Target, a haloacid dehalogenase-like hydrolase from Nannocystis, or possibly one domain of it: MSDSTPPPDLPLVAFDLIGVLAEPSWREIDGAPDRERWHRLRAGAIEEADFWDPAAAAAYRACLRLRTDRLALVSRLRARGHRIALATNFARAWLAVVREQLGGSGLVDHWLCSGELGVAKPDPRFWSHLRGLAPAVVVVDDQLDNVVAARAAGLIGVWALPGADLEARLFAALAGARGPLP

Starting design, a 91-residue minibinder: MTEKEKKLLKIFKKHKKDVKKNIKKTEDPQTLKELKMILANLDDLEDKVTSGKFDFSKMHEAISVDLDTDVALKLQAKLIRKIQDEFDVDF

Computed backbone of the complex, before any changes:
């Protein structure tokens, strides 16, 4: 079945969620889980029902706030013709809340969530999923290990450094995108 | 000086050696500039730790330098990982 979707001419822009499109998260919740358990949850190795009690889960949801300036940036990229992906190390059950807010807006074309994929950033297999979506991919992430890993996987990596003008950094990367594009 | 401060200084001093080794190998002017920025930031941070002025609650901001070259970013990522592992934190 063919569709009329125009061919992609511009890089796919893949945004991290926490620290890029949303304010900082669970790390600020009183009684935050230890690193090992958190890592296992985000990799899909622990079920959500076995990880949180309801109060902790509710507190985490209450801390999840999307950044209006970053959603406006996404809107401008879409107006220019870019497809948008969300590329996040996130628990499966929590993505439904984000999808309601972002999916209703039509801002995100592709949803890559580590809890759904069973593999997390910076694993090369995560980047393979992104590479499969477009011949050119720009990754925006606040975690430097992810940016370095994305670049090593042949993607264009943009570090969302605190205090820097992310939009300026992103558009500079888009203007100079000459890397491993086919 | 606290044990926490001693551990941090040890990490900084070791990392400075790695940065200096890369400075010796680097021909690219932009990479060289960024490696020197990392080194200068580490010198400033060491002074803050030894004088008791280092704010551990702002560790990630303090150690982050505005970098763009692959070599400098890899070194910065290595430092961040060492600190996260030593202090059992995620930034």
């Amino acid at each position: 079945m063919s569709d009329s979707t125009p061919p992609p001419d511009l890089p796919l822009v893949a945004f991290d969620l926490i620290g890029v499109l949303a304010e900082p998260s669970w790390r600020e919740i009183d009684g935050a889980p230890d690193r090992e358990r958190w890592h296992r949850l985000r990799a899909g190795a622990i079920e959500e029902a076995d990880f949180w009690d309801p109060a902790a889960a509710a507190a985490y949801r209450a801390c999840l706030r999307l950044r209006t300036d970053r959603l406006a940036l996404v809107s401008r990229l879409r107006a220019r013709g870019h497809r948008i992906a969300l590329a996040t190390n996130f628990a499966r059950a929590w993505l439904a809340v984000v999808r309601e807010q972002l999916g209703g807006s039509g801002l995100v074309d592709h949803w890559l969530c580590s809890g759904e994929l069973g593999v997390a950033k910076p694993d090369p297999r995560f980047w393979s999923h992104l590479r499969g979506l477009a011949p050119a991919v720009v990754v925006v992430d606040d975690q430097l290990d992810n940016v370095v890993a994305a670049r090593a996987a042949g993607l264009i990596g943009v570090w969302a450094l605190p205090g820097a003008d992310l939009e300026a950094r992103l558009f500079a990367a888009l203007a100079g995108a000459r890397g491993p594009l086919p | 000086m606290t044990e926490k401060e001693k551990k941090l200084l040890k990490i900084f001093k070791k990392h400075k050696k790695d940065v200096k080794k890369n400075i010796k190998k680097t021909e690219d002017p932009q990479t060289l500039k960024e490696l020197k920025m990392i080194l200068a930031n580490l010198d400033d941070l060491e002074d803050k730790v030894t004088s008791g002025k280092f704010d551990f609650s702002k560790m990630h901001e303090a150690i982050s330098v505005d970098l763009d070259t692959d070599v400098a970013l890899k070194l910065q990522a290595k430092l961040i990982r060492k600190i996260q592992d030593e202090f059992d934190v995620d930034f």

The site on the target centres on a hydrophobic patch formed by helical L144, strand residue W159, and loop residues L161 and P162. Around it lie the acidic D142 and D145, the polar Q143, and the basic R35, R151 and R169.

The binder meets this surface mainly with its fourth helix and the loops on either side. Its L73, Q76, A77 and I80 cover target L144, while its acidic residues face the target's arginines. Each trial makes one or more replacements in the baseline, the best design up to that point. All structures and effects described here come from computer models, and none has been checked by experiment.

## Trial 1: L73M+Q84K

With L73M+Q84K, both in helix 4, the binder is predicted to bind more tightly than the starting design. Methionine keeps the leucine's contacts with target L144 and W159 and also reaches R151, probably because its chain is longer and more flexible. At position 84, a backbone hydrogen bond with target R35 gives way to a hydrogen bond from the lysine to target Q143. Binder A77 also gains contact with target D145. Either replacement could account for the gain, and both enter the baseline.

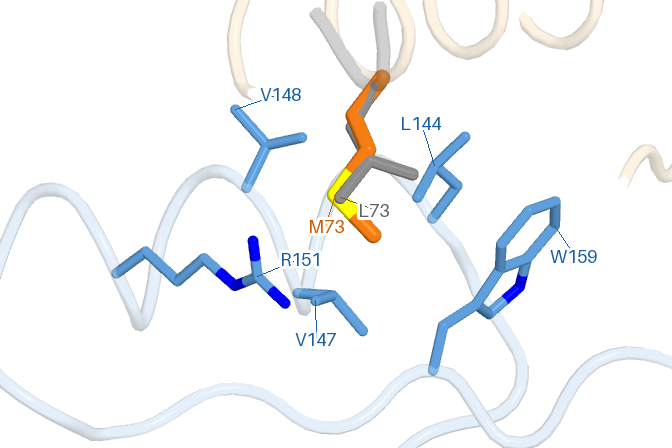
L73M beside target L144, V147, V148, R151 and W159, with the old side chain in gray, the new one in orange and target residues in blue. Dashes in these pictures mark polar contacts in a single prediction; the text goes by what most predictions agree on, which may be fewer bonds.

## Trial 2: K84I

K84I is predicted to bind more weakly than the baseline. Isoleucine has no polar group to continue the hydrogen bond with target Q143, and it only grazes target R35. This suggests that position 84 suits a long, polar side chain better than a branched hydrocarbon. K84 stays.

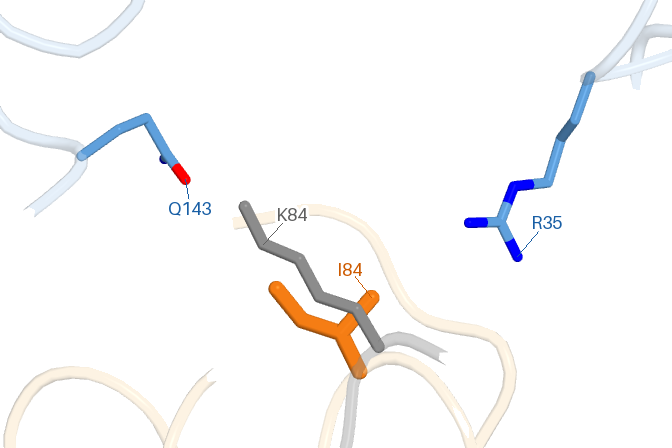
K84I with target R35 and Q143.

## Trial 3: D66M+D85Q

Predicted binding is weaker with D66M+D85Q. In the loop before helix 4, D66 lies against target L161 and forms a salt bridge with R169, whereas methionine only brushes these residues and A164. In helix 4, D85 pairs with target R35, but glutamine finds no lasting partner.

Elsewhere, binder D68 shifts its salt bridge from target R151 to R169, and binder M73 loses contact with target W159. Removing negative charge opposite arginines is a plausible cause, although the share of each replacement is unknown. Both aspartates are retained.

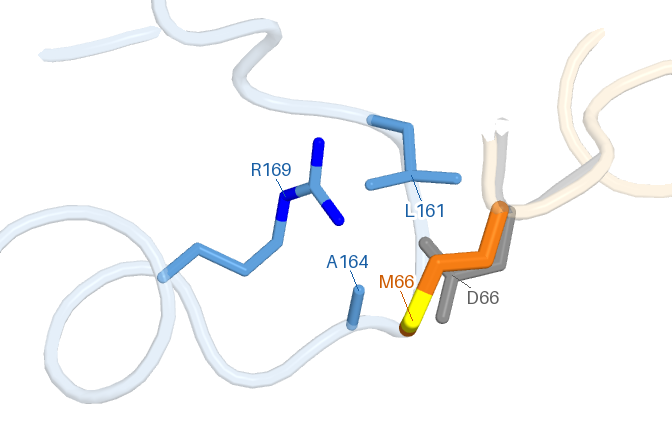
D66M with target L161, A164 and R169.

## Trial 4: V65D+V89I

The loop replacements V65D+V89I lead to a design predicted to bind more weakly, and neither is kept. Position 65 only skims target W159 and L161 with either side chain, and position 89 is similarly marginal at target R35. Binder Q76 loses contact with target L144, and binder D90 loses its salt bridge to R35. A charge beside the hydrophobic patch may be unfavorable, but the direct contacts change too little to establish a cause.

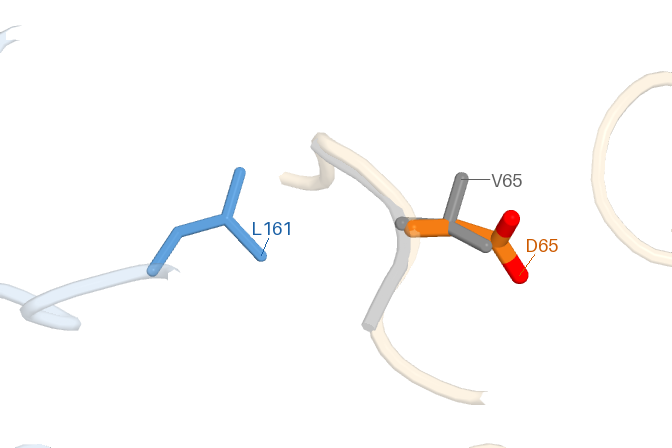
V65D with target L161.

## Trial 5: E61K+V89F

The model predicts weaker binding for E61K+V89F. E61, in helix 3, rests against target P162, a contact that lysine does not maintain. Phenylalanine at 89, despite its size, loses even the valine's faint contact with target R35. The contacts of binder A77 with target D145 and binder D90 with target R35 also lapse. Both new side chains contribute less to the interface than the old ones, so either could be responsible. The baseline stands.

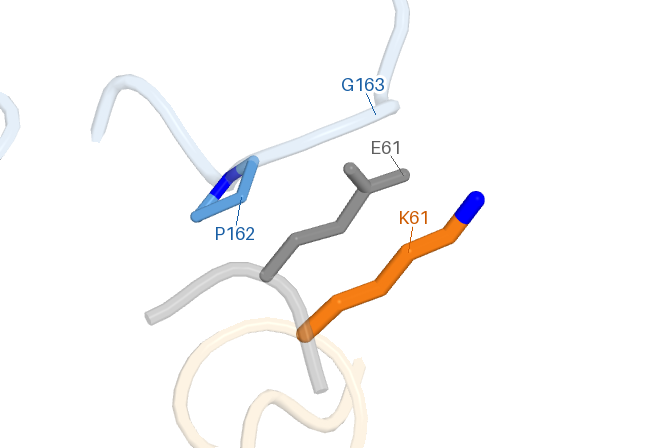
E61K with target P162 and G163.

## Trial 6: A77L+R81G

A77L+R81G, in helix 4, is also predicted to bind more weakly. Leucine touches the same target residues as alanine, L144 and D145, so its bulk brings no new partner. Glycine removes the salt bridge from R81 to target D145 and generally makes helices less stable. Binder L67 also loses its backbone hydrogen bond with target R169, and binder D90 its pairing with R35. The loss of arginine is a likely cause, though crowding by leucine cannot be excluded. Both replacements are discarded.

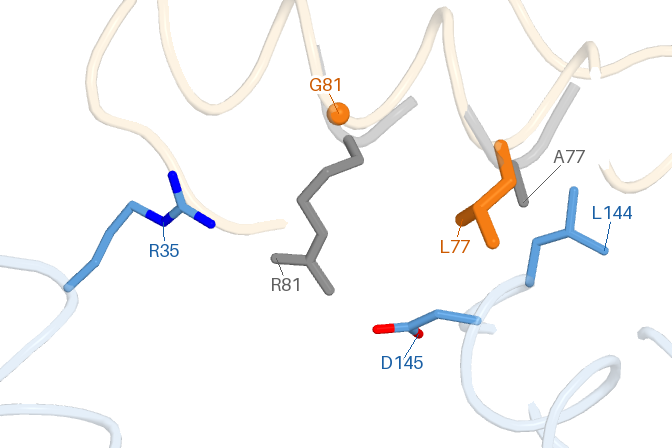
A77L+R81G with target R35, L144 and D145.

## Trial 7: D66L

On its own, D66L is predicted to bind more weakly. Leucine lies against target L161 and R169 but cannot form the aspartate's salt bridge, and the link from binder D90 to target R35 again disappears. Together with the methionine result in trial 3, this suggests that hydrophobic contact at position 66 does not compensate for losing the charge opposite R169. D66 remains.

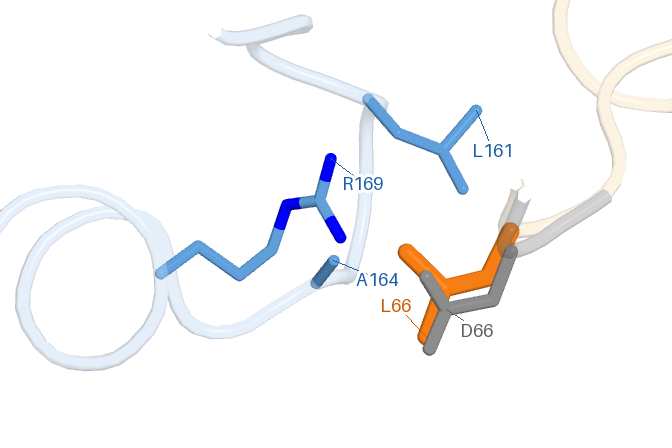
D66L with target L161, A164 and R169.

## Trial 8: H60K

H60K, in helix 3, yields a binder predicted to bind more tightly. Histidine sits against target D142 and P162, while lysine, which is more reliably charged, forms a salt bridge with D142. That pairing is the probable source of the gain.

The improvement comes despite the loss of contacts from binder A77 to target D145 and from binder D90 to target R35. Their absence is therefore a poor explanation by itself for the earlier setbacks. K60 joins the baseline.

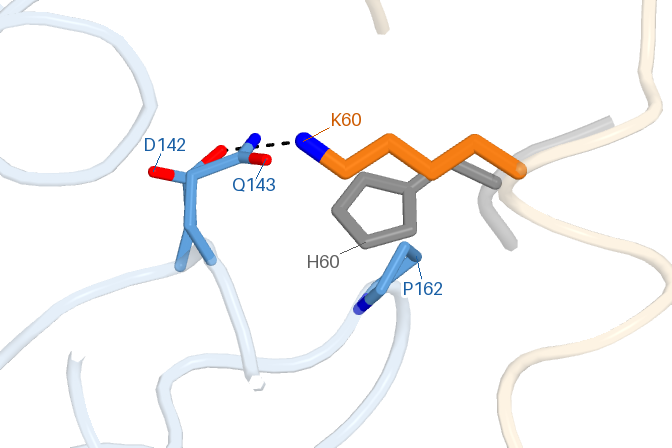
H60K with target D142, Q143 and P162.

## Trial 9: L67I+D90E

Tighter binding is predicted for L67I+D90E, a pair of conservative loop replacements. Isoleucine preserves the leucine's contact with target W159 and its backbone hydrogen bond with R169. In the baseline, D90 pairs with target R42. Glutamate, longer by one carbon, instead lies along target R35, forms a salt bridge with it and hydrogen-bonds to H39. Binder D68 also gains a salt bridge to target R169.

The contacts point toward E90 as the larger contributor, but the replacements are not tested separately. Both are carried forward.

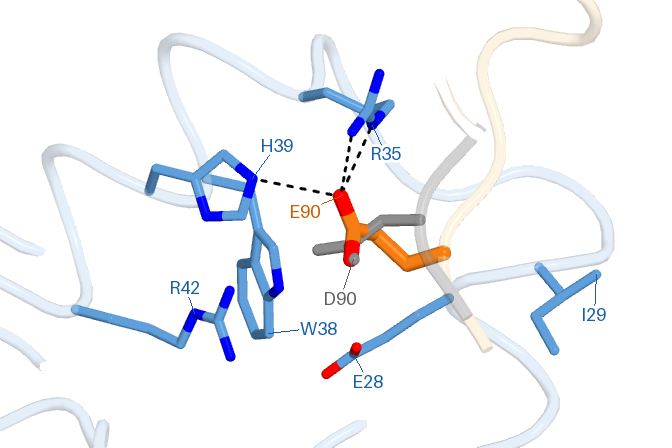
D90E with target E28, I29, R35, W38, H39 and R42.

## Trial 10: K60L+M73V

K60L+M73V is predicted to bind much more weakly. Leucine at 60 gives up both the salt bridge with target D142 and the contact with P162. In this baseline M73 spans target L144, V147, R151 and W159, whereas the short valine reaches only L144. Binder V89 also loses a backbone hydrogen bond with target R35. The large drop is consistent with losing a charge pair and central packing at once, though it cannot be divided between them. K60 and M73 are retained.

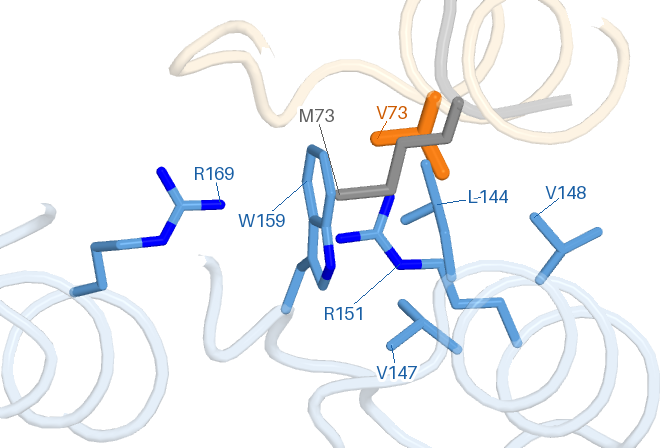
M73V with target L144, V147, V148, R151, W159 and R169.

## Trial 11: Q76H+V89I

Q76H+V89I leaves predicted binding essentially unchanged. Histidine keeps the glutamine's contact with target L144 and adds W159, while binder S64 loses its own contact with that tryptophan. Isoleucine at 89 lacks the valine's backbone hydrogen bond with target R35. These gains and losses may cancel, or each may matter little. Neither replacement is adopted.

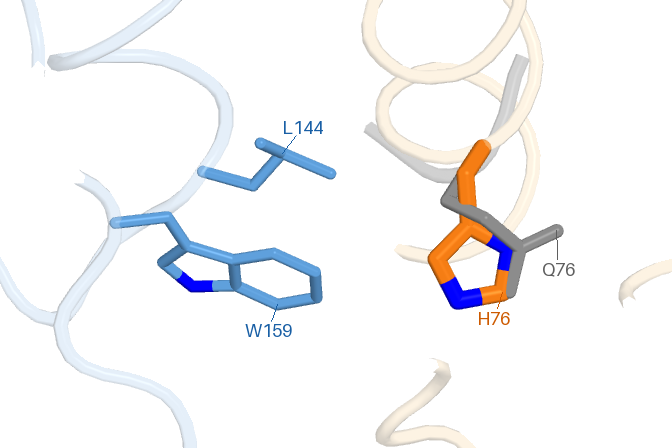
Q76H with target L144 and W159.

## Trial 12: S64A+K74E

The S64A+K74E design is predicted to bind about as tightly as the baseline. Alanine at loop position 64 still touches target L161 and P162 but no longer W159. In helix 4, K74 leans on target V148, which glutamate scarcely reaches. Unless the effects offset each other, neither the serine hydroxyl nor the lysine's positive charge appears essential. The baseline is unchanged.

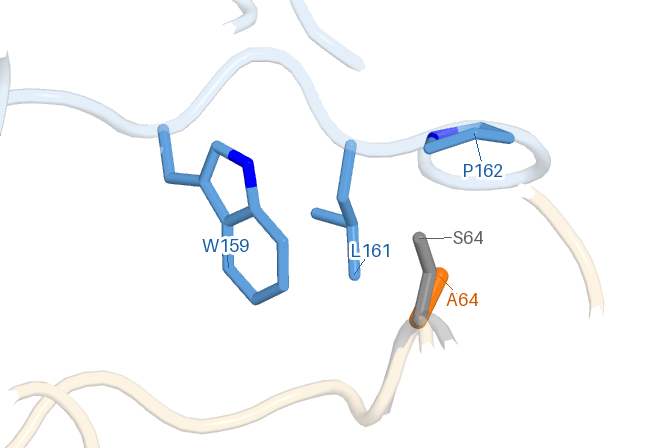
S64A with target W159, L161 and P162.

## Trial 13: A62Y

A62Y makes no clear difference to predicted binding. Neither alanine nor tyrosine at this helix 3 position has a persistent contact with the target, so the added ring seems to have nothing to engage. A62 is kept.

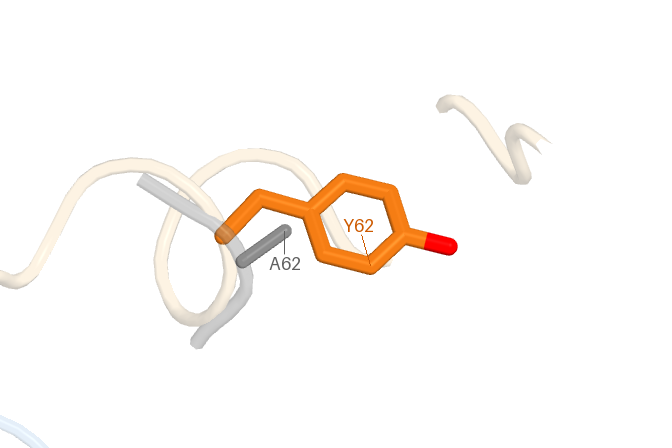
A62Y, with no target residue close enough to be drawn.

## Trial 14: M73Y+F91S

With M73Y+F91S, the design is predicted to bind far more weakly. Tyrosine retains the methionine's contacts with target L144, V147, R151 and W159, and adds hydrogen bonds to R169 and the W159 backbone. However, binder S64 comes away from target W159, L161 and P162. At the C-terminus, F91 has a backbone hydrogen bond with target Q143, while serine is only loosely in touch with Q143 and R27.

The rigid tyrosine ring may displace the neighboring loop, or the terminus may need phenylalanine to hold its position. In either case, new hydrogen bonds do not guarantee a better design. Neither replacement is kept.

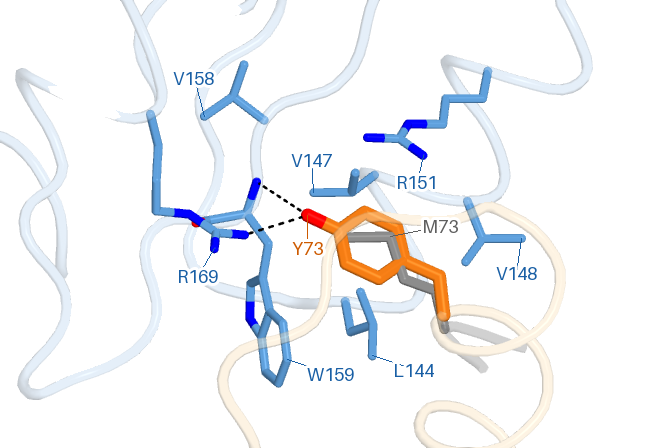
M73Y with target L144, V147, V148, R151, V158, W159 and R169.

## Trial 15: F87L

F87L, late in helix 4, is predicted to bind more tightly and enters the baseline. Neither side chain makes sustained contact with the target, so direct contacts do not explain the gain. Nearby, binder E90 gains packing against target R27 and W38. Binder K74 loses contact with target V148, and binder K84 loses a backbone hydrogen bond with target R35. The smaller leucine may let the end of the chain settle differently, but this is tentative.

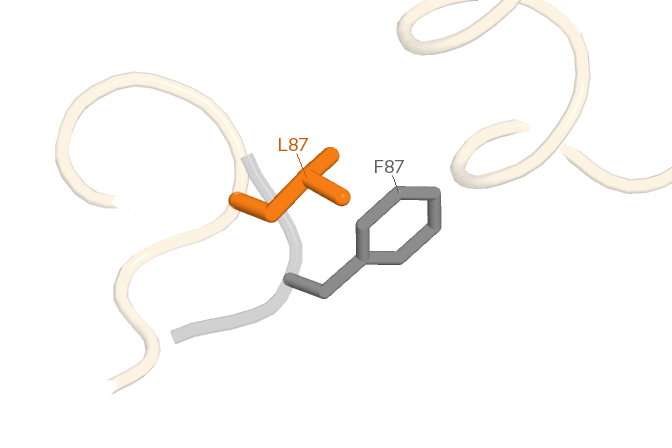
F87L, with no target residue close enough to be drawn.

## Final design

The best design overall carries H60K+L67I+L73M+Q84K+F87L+D90E. It is predicted to bind far more tightly than the starting design, and its interface is modelled with confidence.

Final sequence: MTEKEKKLLKIFKKHKKDVKKNIKKTEDPQTLKELKMILANLDDLEDKVTSGKFDFSKMKEAISVDIDTDVAMKLQAKLIRKIKDELDVEF

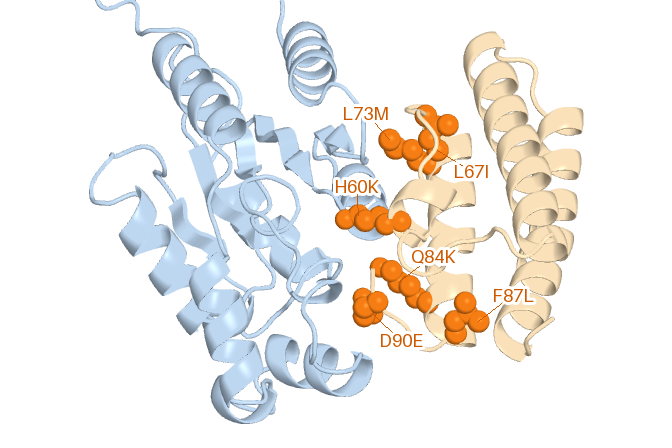
The final complex, with the target in pale blue, the binder in pale orange and side chains that differ from the start as orange spheres.

## What the target wants from a binder

The predictions favor a closely fitted hydrophobic centre. Binder M73 reaches across target L144, R151 and W159, supported by I67 on W159 and by Q76, A77 and I80 on L144. Binder E61 and a small residue at 64 cover the edge at target P162. A long, flexible side chain appears to suit position 73, since the designs with valine or tyrosine there fare much worse, although each carries a second replacement.

Around this centre, the predictions favor complementary charge and hydrogen bonding. Binder K60 and R81 pair with target D142 and D145, and binder K84 bonds to target Q143. Acidic residues meet the target's arginines: binder D66 and D68 at R169, D68 and D70 at R151, and D85 and E90 at R35. The backbones of binder V89 and F91 hold the tail against target R35 and Q143.

Single replacements give the clearest guidance, favoring lysine at 60, aspartate at 66, a polar residue such as lysine at 84, and leucine over phenylalanine at 87. Positions 62, 64, 74 and 76 appear more tolerant. The models argue against trading the charged residues around the patch for hydrophobic ones and, less certainly, against glycine at 81 or serine at 91.